The surface that this nanobody covers on GTP cyclohydrolase from Helicobacter is made of helices, strands and loops, with charged and polar side chains lying among hydrophobic ones. All structures here are computer models, and the effects on binding are predicted by evaluating them, not measured.

The target sequence is: MNKLFLIKITYIKPIEIVEKIRPMHRDYLKEGYKNKLLLLSGPHKEYNNKLGGIIIGKFKDMAQADNFAKNDPFYLNQTATYEIIEFEAVLFDNTLEKLFCNE

The starting nanobody is: QVQLVESGGGLVQAGGSLRLSCAASGFTIRKVSTHWYRQAPGKEREWVAAIDVGDDITHYADSVKGRFTISRDNAKNTVYLQMNSLKPEDTAVYYCNVALEVRSRTFYDYWGQGTQVTVSS

Computed backbone of the complex, before any changes:
């Protein structure tokens, strides 16, 4: 059974560099959606004077989530740090049930 | 030990050219993205150019695009910045920079000592 993971990306390079790499990052995430690993993602609003993004995905275990993060163009080019947290969907809107409950 | 050593700076007339070198030791330059930054007196350090890991894709700040070229020689563990059509506003100390992983998914920045570029009008 796949588990839920939050991946929080925090940029550590100037925004100019982040913007140059973002298209490759976006293409990488599109493959993650195609492979049914990702549920949603996007840049977050400024938080603690930092910019970054959030990804929610379904992975077999932490090792798979870590591998996914480490193949992101942002990671490969030392553009961001990543925090990965496994969580459980205990309560959720019923329209999301199919996304969380897979065979 | 991780070390970056810039060289190739100097005094040049406007319109001239210089080639900066960033020699790396203690790590493999091919495995990380390498950046050039510059800092003029009284100004904040600004990003100039980068060369990505992999396919040697390059990026430039708008102020230097078309005039500067970044390149990498993996055999010499060195990154270069070819600066053409230099302008007085290019006067600055130029630094190379890499980030190396120190913990899982966490990187630490390393900087060289810098090399002075002075462009006279």
């Amino acid at each position: 059974m796949n588990k839920l993971f939050l991946i929080k990306i925090t940029y550590i390079k100037p925004i100019e560099i982040v913007e140059k790499i973002r298209p490759m990052h976006r293409d990488y995430l599109k493959e993650g959606y195609k492979n049914k690993l990702l549920l949603l993602s996007g840049p977050h609003k400024e938080y603690n004077n930092k910019l970054g993004g959030i990804i929610i995905g379904k992975f077999k275990d932490m090792a798979q989530a870590d591998n996914f993060a480490k193949n992101d163009p942002f990671y490969l080019n030392q553009t961001a740090t990543y925090e990965i947290i496994e969580f459980e969907a205990v309560l959720f809107d019923n329209t999301l049930e199919k996304l969380f409950c897979n065979e | 030990q991780v070390q970056l050593v810039e060289s190739g700076g100097g005094l040049v007339q406007a319109g001239g050219s210089l080639r900066l070198s960033c020699a790396a030791s203690g790590f493999t330059i091919r495995k990380v993205s390498t950046h050039w930054y510059r800092q003029a007196p009284g100004k904040e350090r600004e990003w100039v150019a980068a060369i990505d890991v992999g396919d040697d894709i390059t990026h430039y700040a708008d102020s230097v695009k078309g005039r500067f070229t970044i390149s990498r020689d993996n055999a010499k563990n060195t990154v270069y910045l070819q600066m053409n059509s230099l302008k007085p506003e290019d006067t600055a100390v130029y630094y190379c920079n890499v980030a190396l992983e120190v913990r899982s998914r966490t990187f630490y920045d390393y900087w060289g000592q810098g090399t002075q570029v002075t462009v006279s009008s």

Residues are numbered sequentially along each chain, not by an antibody scheme. Every change is made in the nanobody, and each mutant is compared with the parent, the best design so far. At the start, the nanobody's CDR1 and CDR2 loops meet the target's Asn77 and Gln78, its framework lies against Pro14, Glu16 and Ile17, and its CDR3 reaches from Lys13 across Tyr75 to the strand carrying Tyr82.

## Mutant 1: positions 33 and 107

What happens when Ser33 goes to Gln and Phe107 to Ser?

The mutant underperforms in silico and has no reliable modelled pose. In the parent, Ser33 in CDR1 sits against the target's Asn77, and Phe107 in CDR3 rests on the target's Ile12, Tyr75 and Gln78. Glutamine may crowd the first site, or serine may leave the second underfilled.

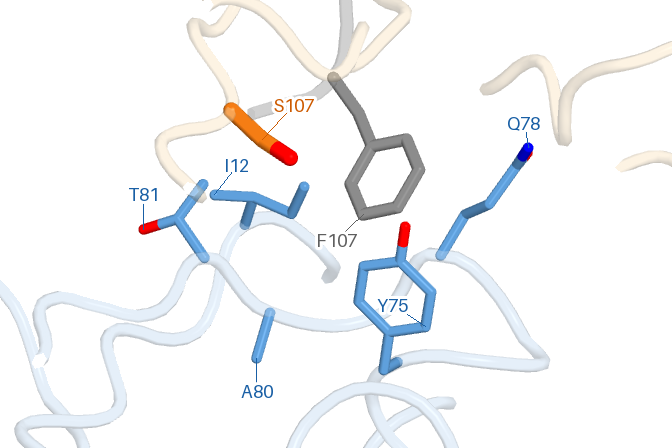
Phe107 to Ser near the target's Ile12, Tyr75 and Gln78, with the old side chain gray, the new one orange and target residues blue. Dashes in these pictures mark polar contacts in a single prediction; some don't hold up in repeat predictions, and the text doesn't count them.

## Mutant 2: positions 33 and 107

How does the pairing of Ser33 to Thr and Phe107 to Leu fare?

It is predicted to impair binding, again without a dependable pose. Threonine adds only a methyl group, and leucine stays hydrophobic but lacks a flat ring. Shape may therefore matter at one or both sites.

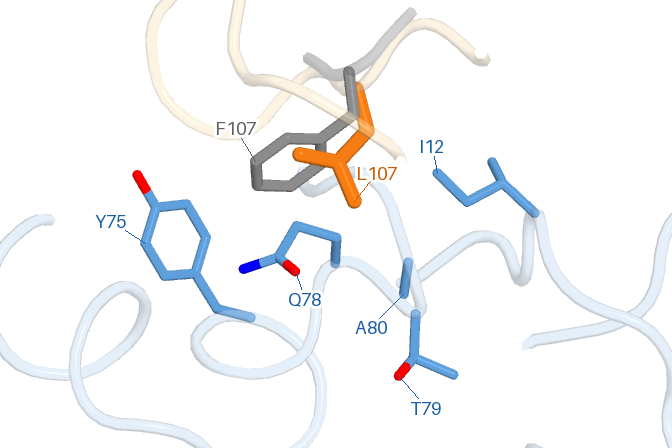
Phe107 to Leu, overlaid on the parent's pose, near the target's Ile12, Tyr75 and Gln78.

## Mutant 3: positions 32 and 104

What follows from Val32 to Ile with Ser104 to Gly?

This mutant underperforms in silico, and its placement is uncertain. The parent's Val32 in CDR1 leans on the target's Gln78, while Ser104 in CDR3 only grazes the target's Asp66. Extra bulk or a floppier loop could be responsible.

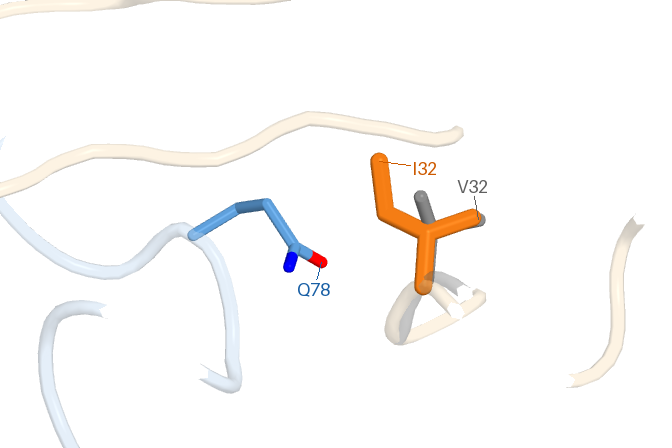
Val32 to Ile, overlaid on the parent's pose, beside the target's Gln78.

## Mutant 4: position 105

What does Arg105 to Leu do in CDR3?

It is predicted to improve binding, and the mutant becomes the parent. Arginine forms a salt bridge with the target's Asp66 and lies against Tyr75, Tyr82 and Ile84. Leucine gives up the bridge and one hydrogen bond to Tyr82, but keeps the backbone pairing with that residue and the hydrophobic contacts, adding the target's Ala69 and Lys70. A compact nonpolar side chain probably suits this largely hydrophobic patch.

Elsewhere, the nanobody's Ser104 gains a hydrogen bond to the target's Lys70, while contacts with the target's Asn77 are lost.

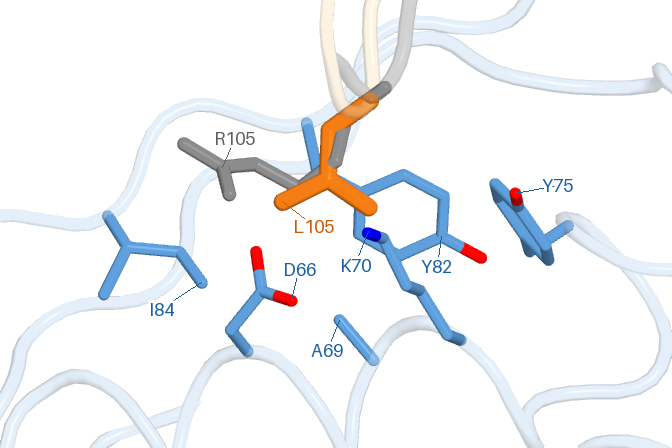
Arg105 to Leu among the target's Asp66, Ala69, Lys70, Tyr75, Tyr82 and Ile84.

## Mutant 5: positions 98, 104 and 107

What is the effect of Val98 to Pro, Ser104 to Asp and Phe107 to Tyr?

Together they are predicted to impair binding severely, and no trustworthy pose emerges. Proline constrains the CDR3 backbone at a position that only brushes the target's Lys13. Aspartate may bring a like charge near the target's Asp66, and tyrosine adds a hydroxyl to the ring beside the target's Ile12. Any of these could contribute.

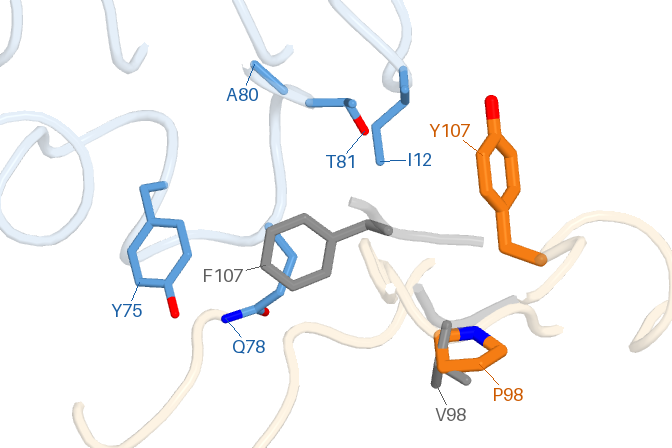
Phe107 to Tyr and Val98 to Pro, overlaid on the parent's pose, with the target's Ile12, Tyr75 and Gln78.

## Mutant 6: positions 104, 105 and 109

Where do Ser104 to Thr, Leu105 to Arg and Asp109 to Glu leave the design?

It performs about the same in silico, so the parent stays. Thr104 loses serine's hydrogen bond to the target's Lys70, Arg105 restores the salt bridge with the target's Asp66, and Glu109 pairs with the target's Lys13 as aspartate does. Gains and losses may cancel, and arginine at 105 appears workable in this combination.

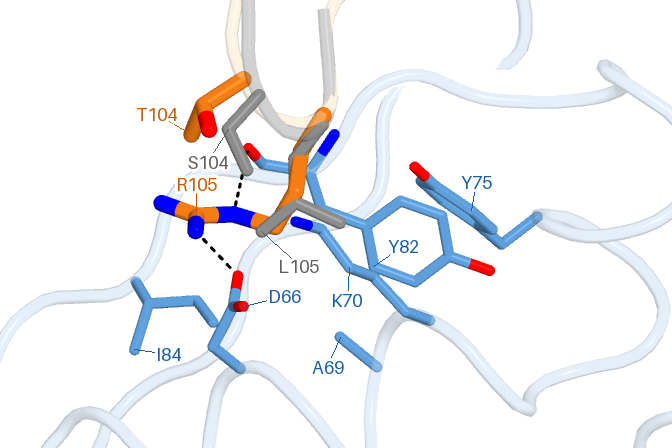
Leu105 to Arg and Ser104 to Thr near the target's Asp66, Lys70, Tyr75 and Tyr82.

## Mutant 7: positions 106 and 109

How does CDR3 respond to Thr106 to Ile and Asp109 to Glu?

The mutant outperforms the parent in silico, and both changes are carried forward. Position 106 still rests on the target's Thr81, and position 109 still forms a salt bridge with the target's Lys13, so the contacts do not explain the gain. A more hydrophobic surface or a longer reach might help, but neither change is tested alone.

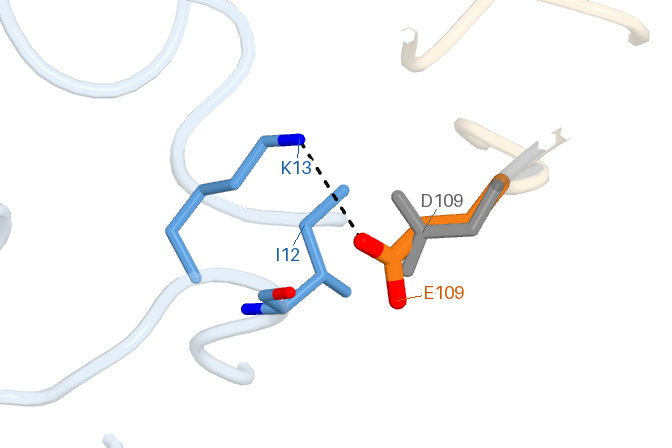
Asp109 to Glu beside the target's Ile12 and Lys13.

## Mutant 8: position 104

What comes of Ser104 to Phe on its own?

A large impairment of binding is predicted. In the current parent, serine hydrogen bonds to the target's Asp66 and Lys70. Phenylalanine touches both but can make neither bond, which suggests that a bulky nonpolar ring is a poor neighbor for these charged residues.

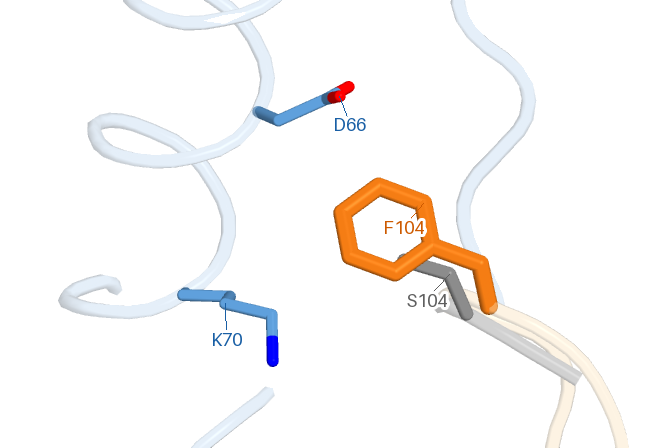
Ser104 to Phe beside the target's Asp66 and Lys70.

## Mutant 9: positions 99, 101 and 107

What results from Ala99 to Asn, Glu101 to Asp and Phe107 to Tyr?

The mutant underperforms badly in silico and cannot be placed reliably. The parent's Ala99 lightly touches the target's Ile12, Lys13 and Gln78, where asparagine may not fit. Glu101 hydrogen bonds to the target's Tyr75, which the shorter aspartate may not reach. The share due to Tyr107 is unknown.

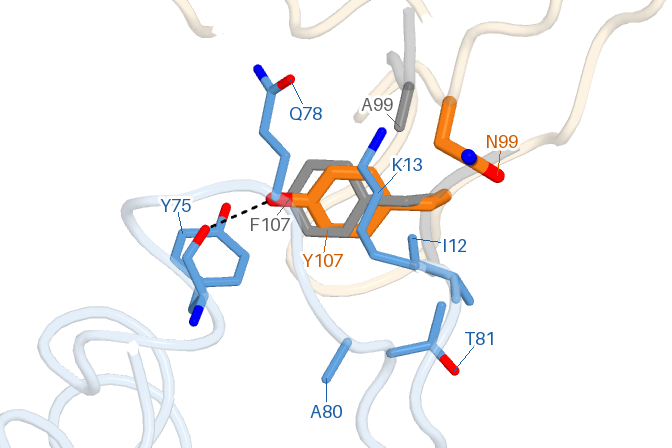
Phe107 to Tyr and Ala99 to Asn near the target's Ile12, Lys13, Tyr75 and Gln78.

## Mutant 10: position 107

What does Phe107 to Gln do by itself?

It is predicted to impair binding greatly. Glutamine keeps the contacts with the target's Tyr75 and Gln78 and the backbone bond to Thr81, and even adds a hydrogen bond to the backbone of Tyr75. However, it loses the target's Ile12, and the nanobody's Glu101 no longer lies against Tyr75. The new bond apparently cannot replace the ring's hydrophobic packing.

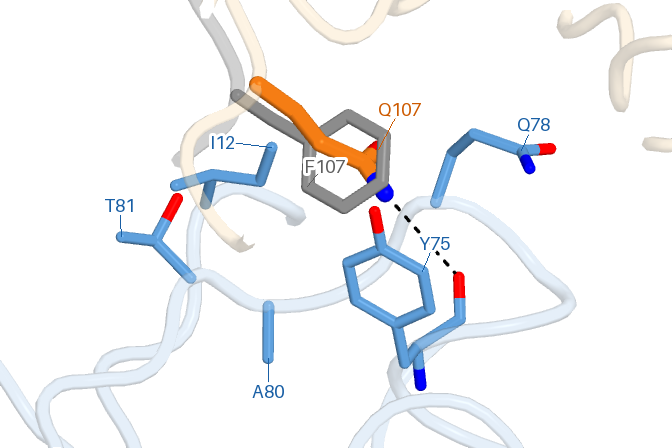
Phe107 to Gln among the target's Ile12, Tyr75, Gln78 and Thr81.

## Mutant 11: positions 97, 107 and 109

How do Asn97 to Asp, Phe107 to Ile and Glu109 to Tyr work together?

They underperform by a wide margin in silico, with no dependable pose. In the parent, the target's Lys13 makes a hydrogen bond with Asn97 and a salt bridge with Glu109. The mutant shifts the negative charge from 109 to 97 and also removes the ring at 107, so the cause cannot be singled out.

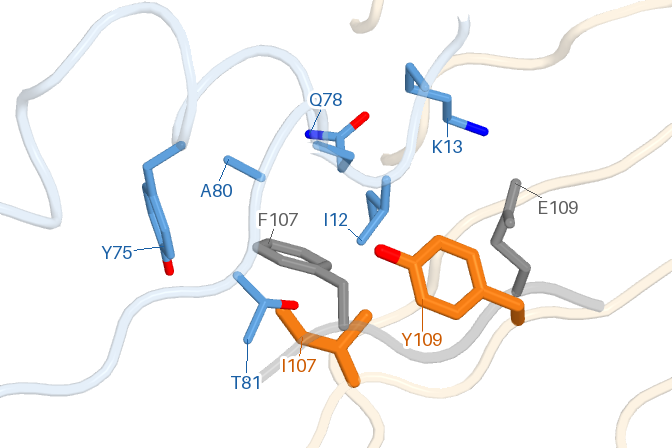
Phe107 to Ile and Glu109 to Tyr, overlaid on the parent's pose, near the target's Ile12, Lys13 and Tyr75.

## Mutant 12: positions 104 and 105

What happens with Ser104 to Leu and Leu105 to Phe?

The pair is predicted to impair binding. Leu104 merely skims the target's Asp66 and Lys70, without serine's hydrogen bonds. Phe105 covers the same patch as leucine but loses the backbone pairing with the target's Tyr82, and Ile106 leaves the target's Thr81. The added bulk may ease CDR3 away from that strand.

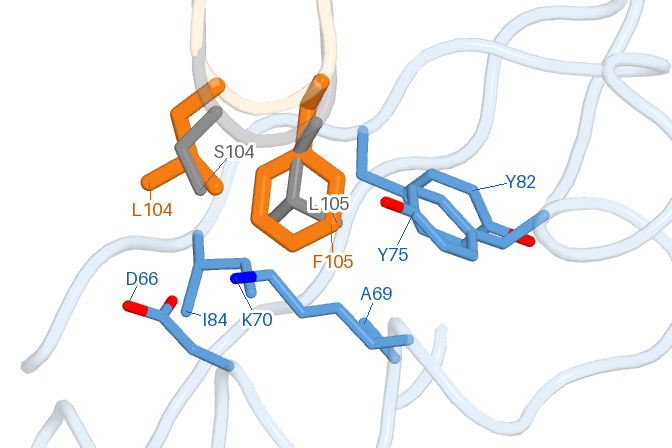
Leu105 to Phe and Ser104 to Leu near the target's Asp66, Lys70, Tyr75 and Tyr82.

## Mutant 13: positions 52, 104 and 107

What is the outcome of Asp52 to His, Ser104 to Glu and Phe107 to Lys?

The mutant underperforms heavily in silico, and its pose is uncertain. The parent's Asp52 in CDR2 has only slight contact with the target's Asn77. Likelier suspects are glutamate near the target's Asp66 and a charged lysine in place of the ring against the target's Ile12.

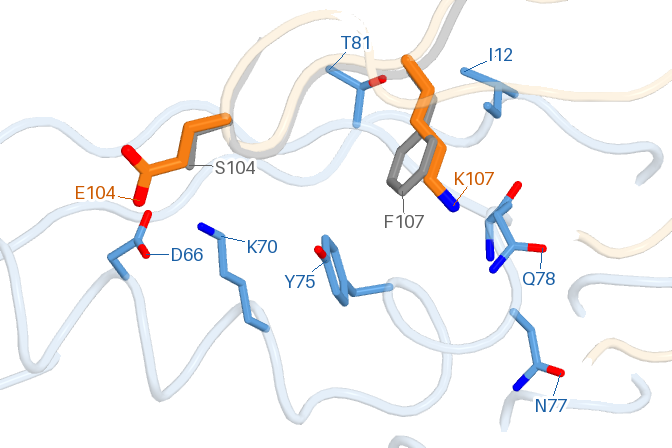
Phe107 to Lys and Ser104 to Glu, overlaid on the parent's pose, near the target's Ile12, Asp66, Lys70 and Tyr75.

## Mutant 14: positions 32, 99 and 104

How does a mutant with Val32 to Tyr, Ala99 to Thr and Ser104 to Tyr compare?

It is predicted to impair binding sharply and yields no convincing pose. Every change enlarges a side chain: 32 and 99 beside the target's Gln78, and 104 beside the target's Asp66 and Lys70. Crowding is plausible, and would agree with the result for Phe104.

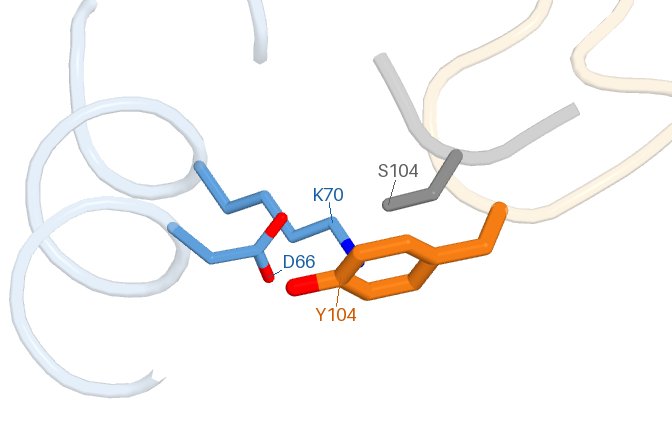
Ser104 to Tyr, overlaid on the parent's pose, beside the target's Asp66 and Lys70.

## Mutant 15: positions 59 and 99

What do His59 to Met and Ala99 to Pro bring about?

In silico, the mutant greatly underperforms the parent. Met59 in CDR2 lies against the target's Lys20 as histidine does, and Pro99 sits closer than alanine to the target's Lys13 and Gln78. These contacts do not account for the loss, though proline may strain the CDR3 backbone.

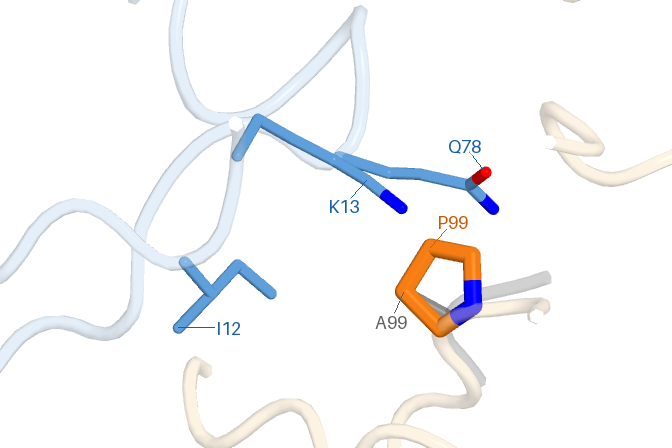
Ala99 to Pro near the target's Ile12, Lys13 and Gln78.

## Mutant 16: positions 30, 33 and 52

What follows from Arg30 to Ser, Ser33 to Ala and Asp52 to Leu?

They are predicted to improve binding greatly, and all three pass into the new parent. Position 30 in CDR1 has no steady target contact before or after. Ala33 gives up serine's side-chain hydrogen bond to the target's Gln78, keeps the backbone one and settles against Asn77. Leu52 nestles against the target's Ile21 and Asn77, where aspartate hardly makes contact.

Nearby, the nanobody's Ala50 and His59 meet the target's Ile17, and Val53 regains a backbone bond to the target's Asn77. Nonpolar side chains may let this side of the interface close up, although no change can be credited alone.

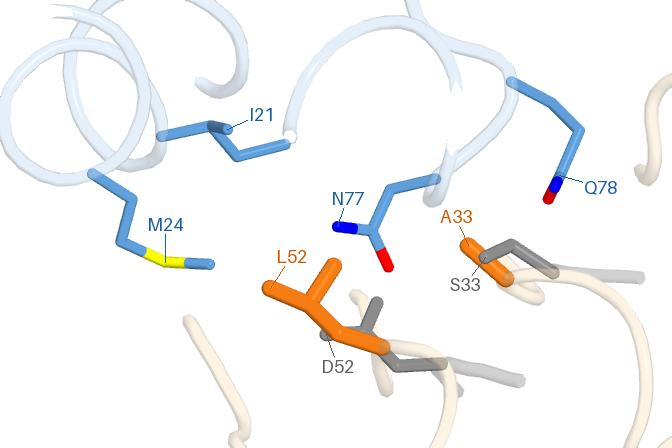
Ser33 to Ala and Asp52 to Leu near the target's Ile21, Met24, Asn77 and Gln78.

## Mutant 17: positions 31, 33 and 98

What is the effect of Lys31 to His, Ala33 to Asn and Val98 to Glu?

The mutant underperforms severely in silico. Positions 31 and 98 lose their faint contacts with the target's Gln78 and Lys13, respectively. Asn33 gains hydrogen bonds to the target's Asn77, but the nanobody's Trp47, Ala50 and Leu52 lose the target's Lys20, Ile17 and Ile21, in that order. The larger residue at 33 may prop the interface open.

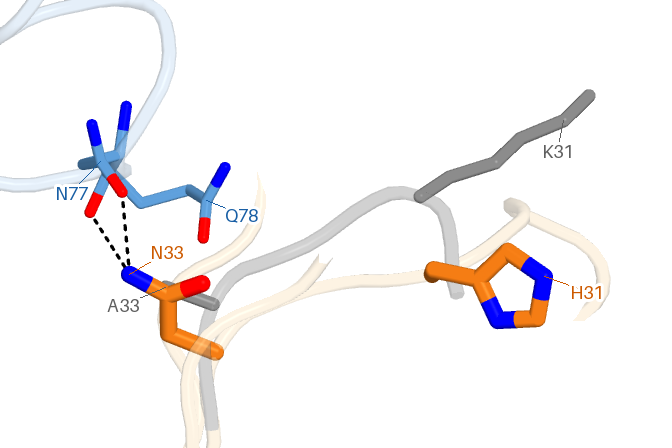
Ala33 to Asn and Lys31 to His near the target's Asn77 and Gln78.

## Mutant 18: positions 35 and 53

How do His35 to Arg and Val53 to Thr fare?

They are predicted to impair binding strongly, leaving no reliable pose. The parent's His35 in CDR1 lies against the target's Lys13 and Ile17, where a long, positive arginine could be repelled or crowded. Val53 bonds to the target's Asn77 through its backbone, which threonine could in principle still do.

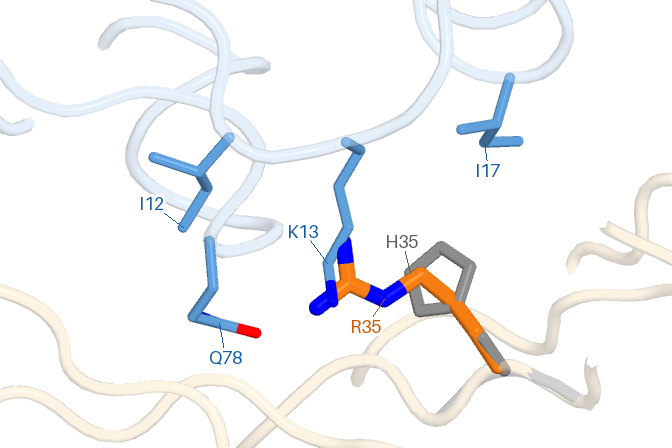
His35 to Arg, overlaid on the parent's pose, near the target's Lys13 and Ile17.

## What the target favors

The best design is mutant 16, which has a confidently modelled interface and far outperforms the starting nanobody in silico. It carries Arg30 to Ser, Ser33 to Ala, Asp52 to Leu, Arg105 to Leu, Thr106 to Ile and Asp109 to Glu.

Its sequence is: QVQLVESGGGLVQAGGSLRLSCAASGFTISKVATHWYRQAPGKEREWVAAILVGDDITHYADSVKGRFTISRDNAKNTVYLQMNSLKPEDTAVYYCNVALEVRSLIFYEYWGQGTQVTVSS

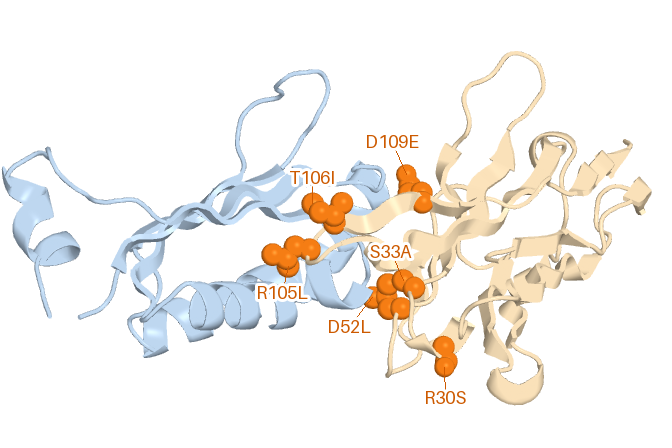
The final complex, with the target pale blue, the nanobody pale orange and the side chains that differ from the start as orange spheres.

In CDR3, the predictions favor phenylalanine at 107 against the target's Ile12, Tyr75 and Gln78, and leucine at 105 with its backbone paired to the target's Tyr82. Both preferences rest on single changes, as does small, polar serine over phenylalanine at 104, beside the target's Asp66 and Lys70. The best design also sets the nanobody's Ile106 on the target's Thr81, Glu101 on Tyr75, and Asn97 and Glu109 on Lys13.

Across the interface, evidence from combined changes favors a small residue at 33 and a hydrophobic one at 52, near the target's Asn77 and Ile21. The nanobody's His35, Tyr37, Trp47 and His59 cover the target's stretch from Lys13 to Lys20.

The predictions argue against replacing the ring at 107 or putting bulk at 104 and, less directly, against larger side chains at 32, 33, 35 and 99 or prolines at 98 and 99. They also warn against gaining a hydrogen bond at the cost of hydrophobic packing.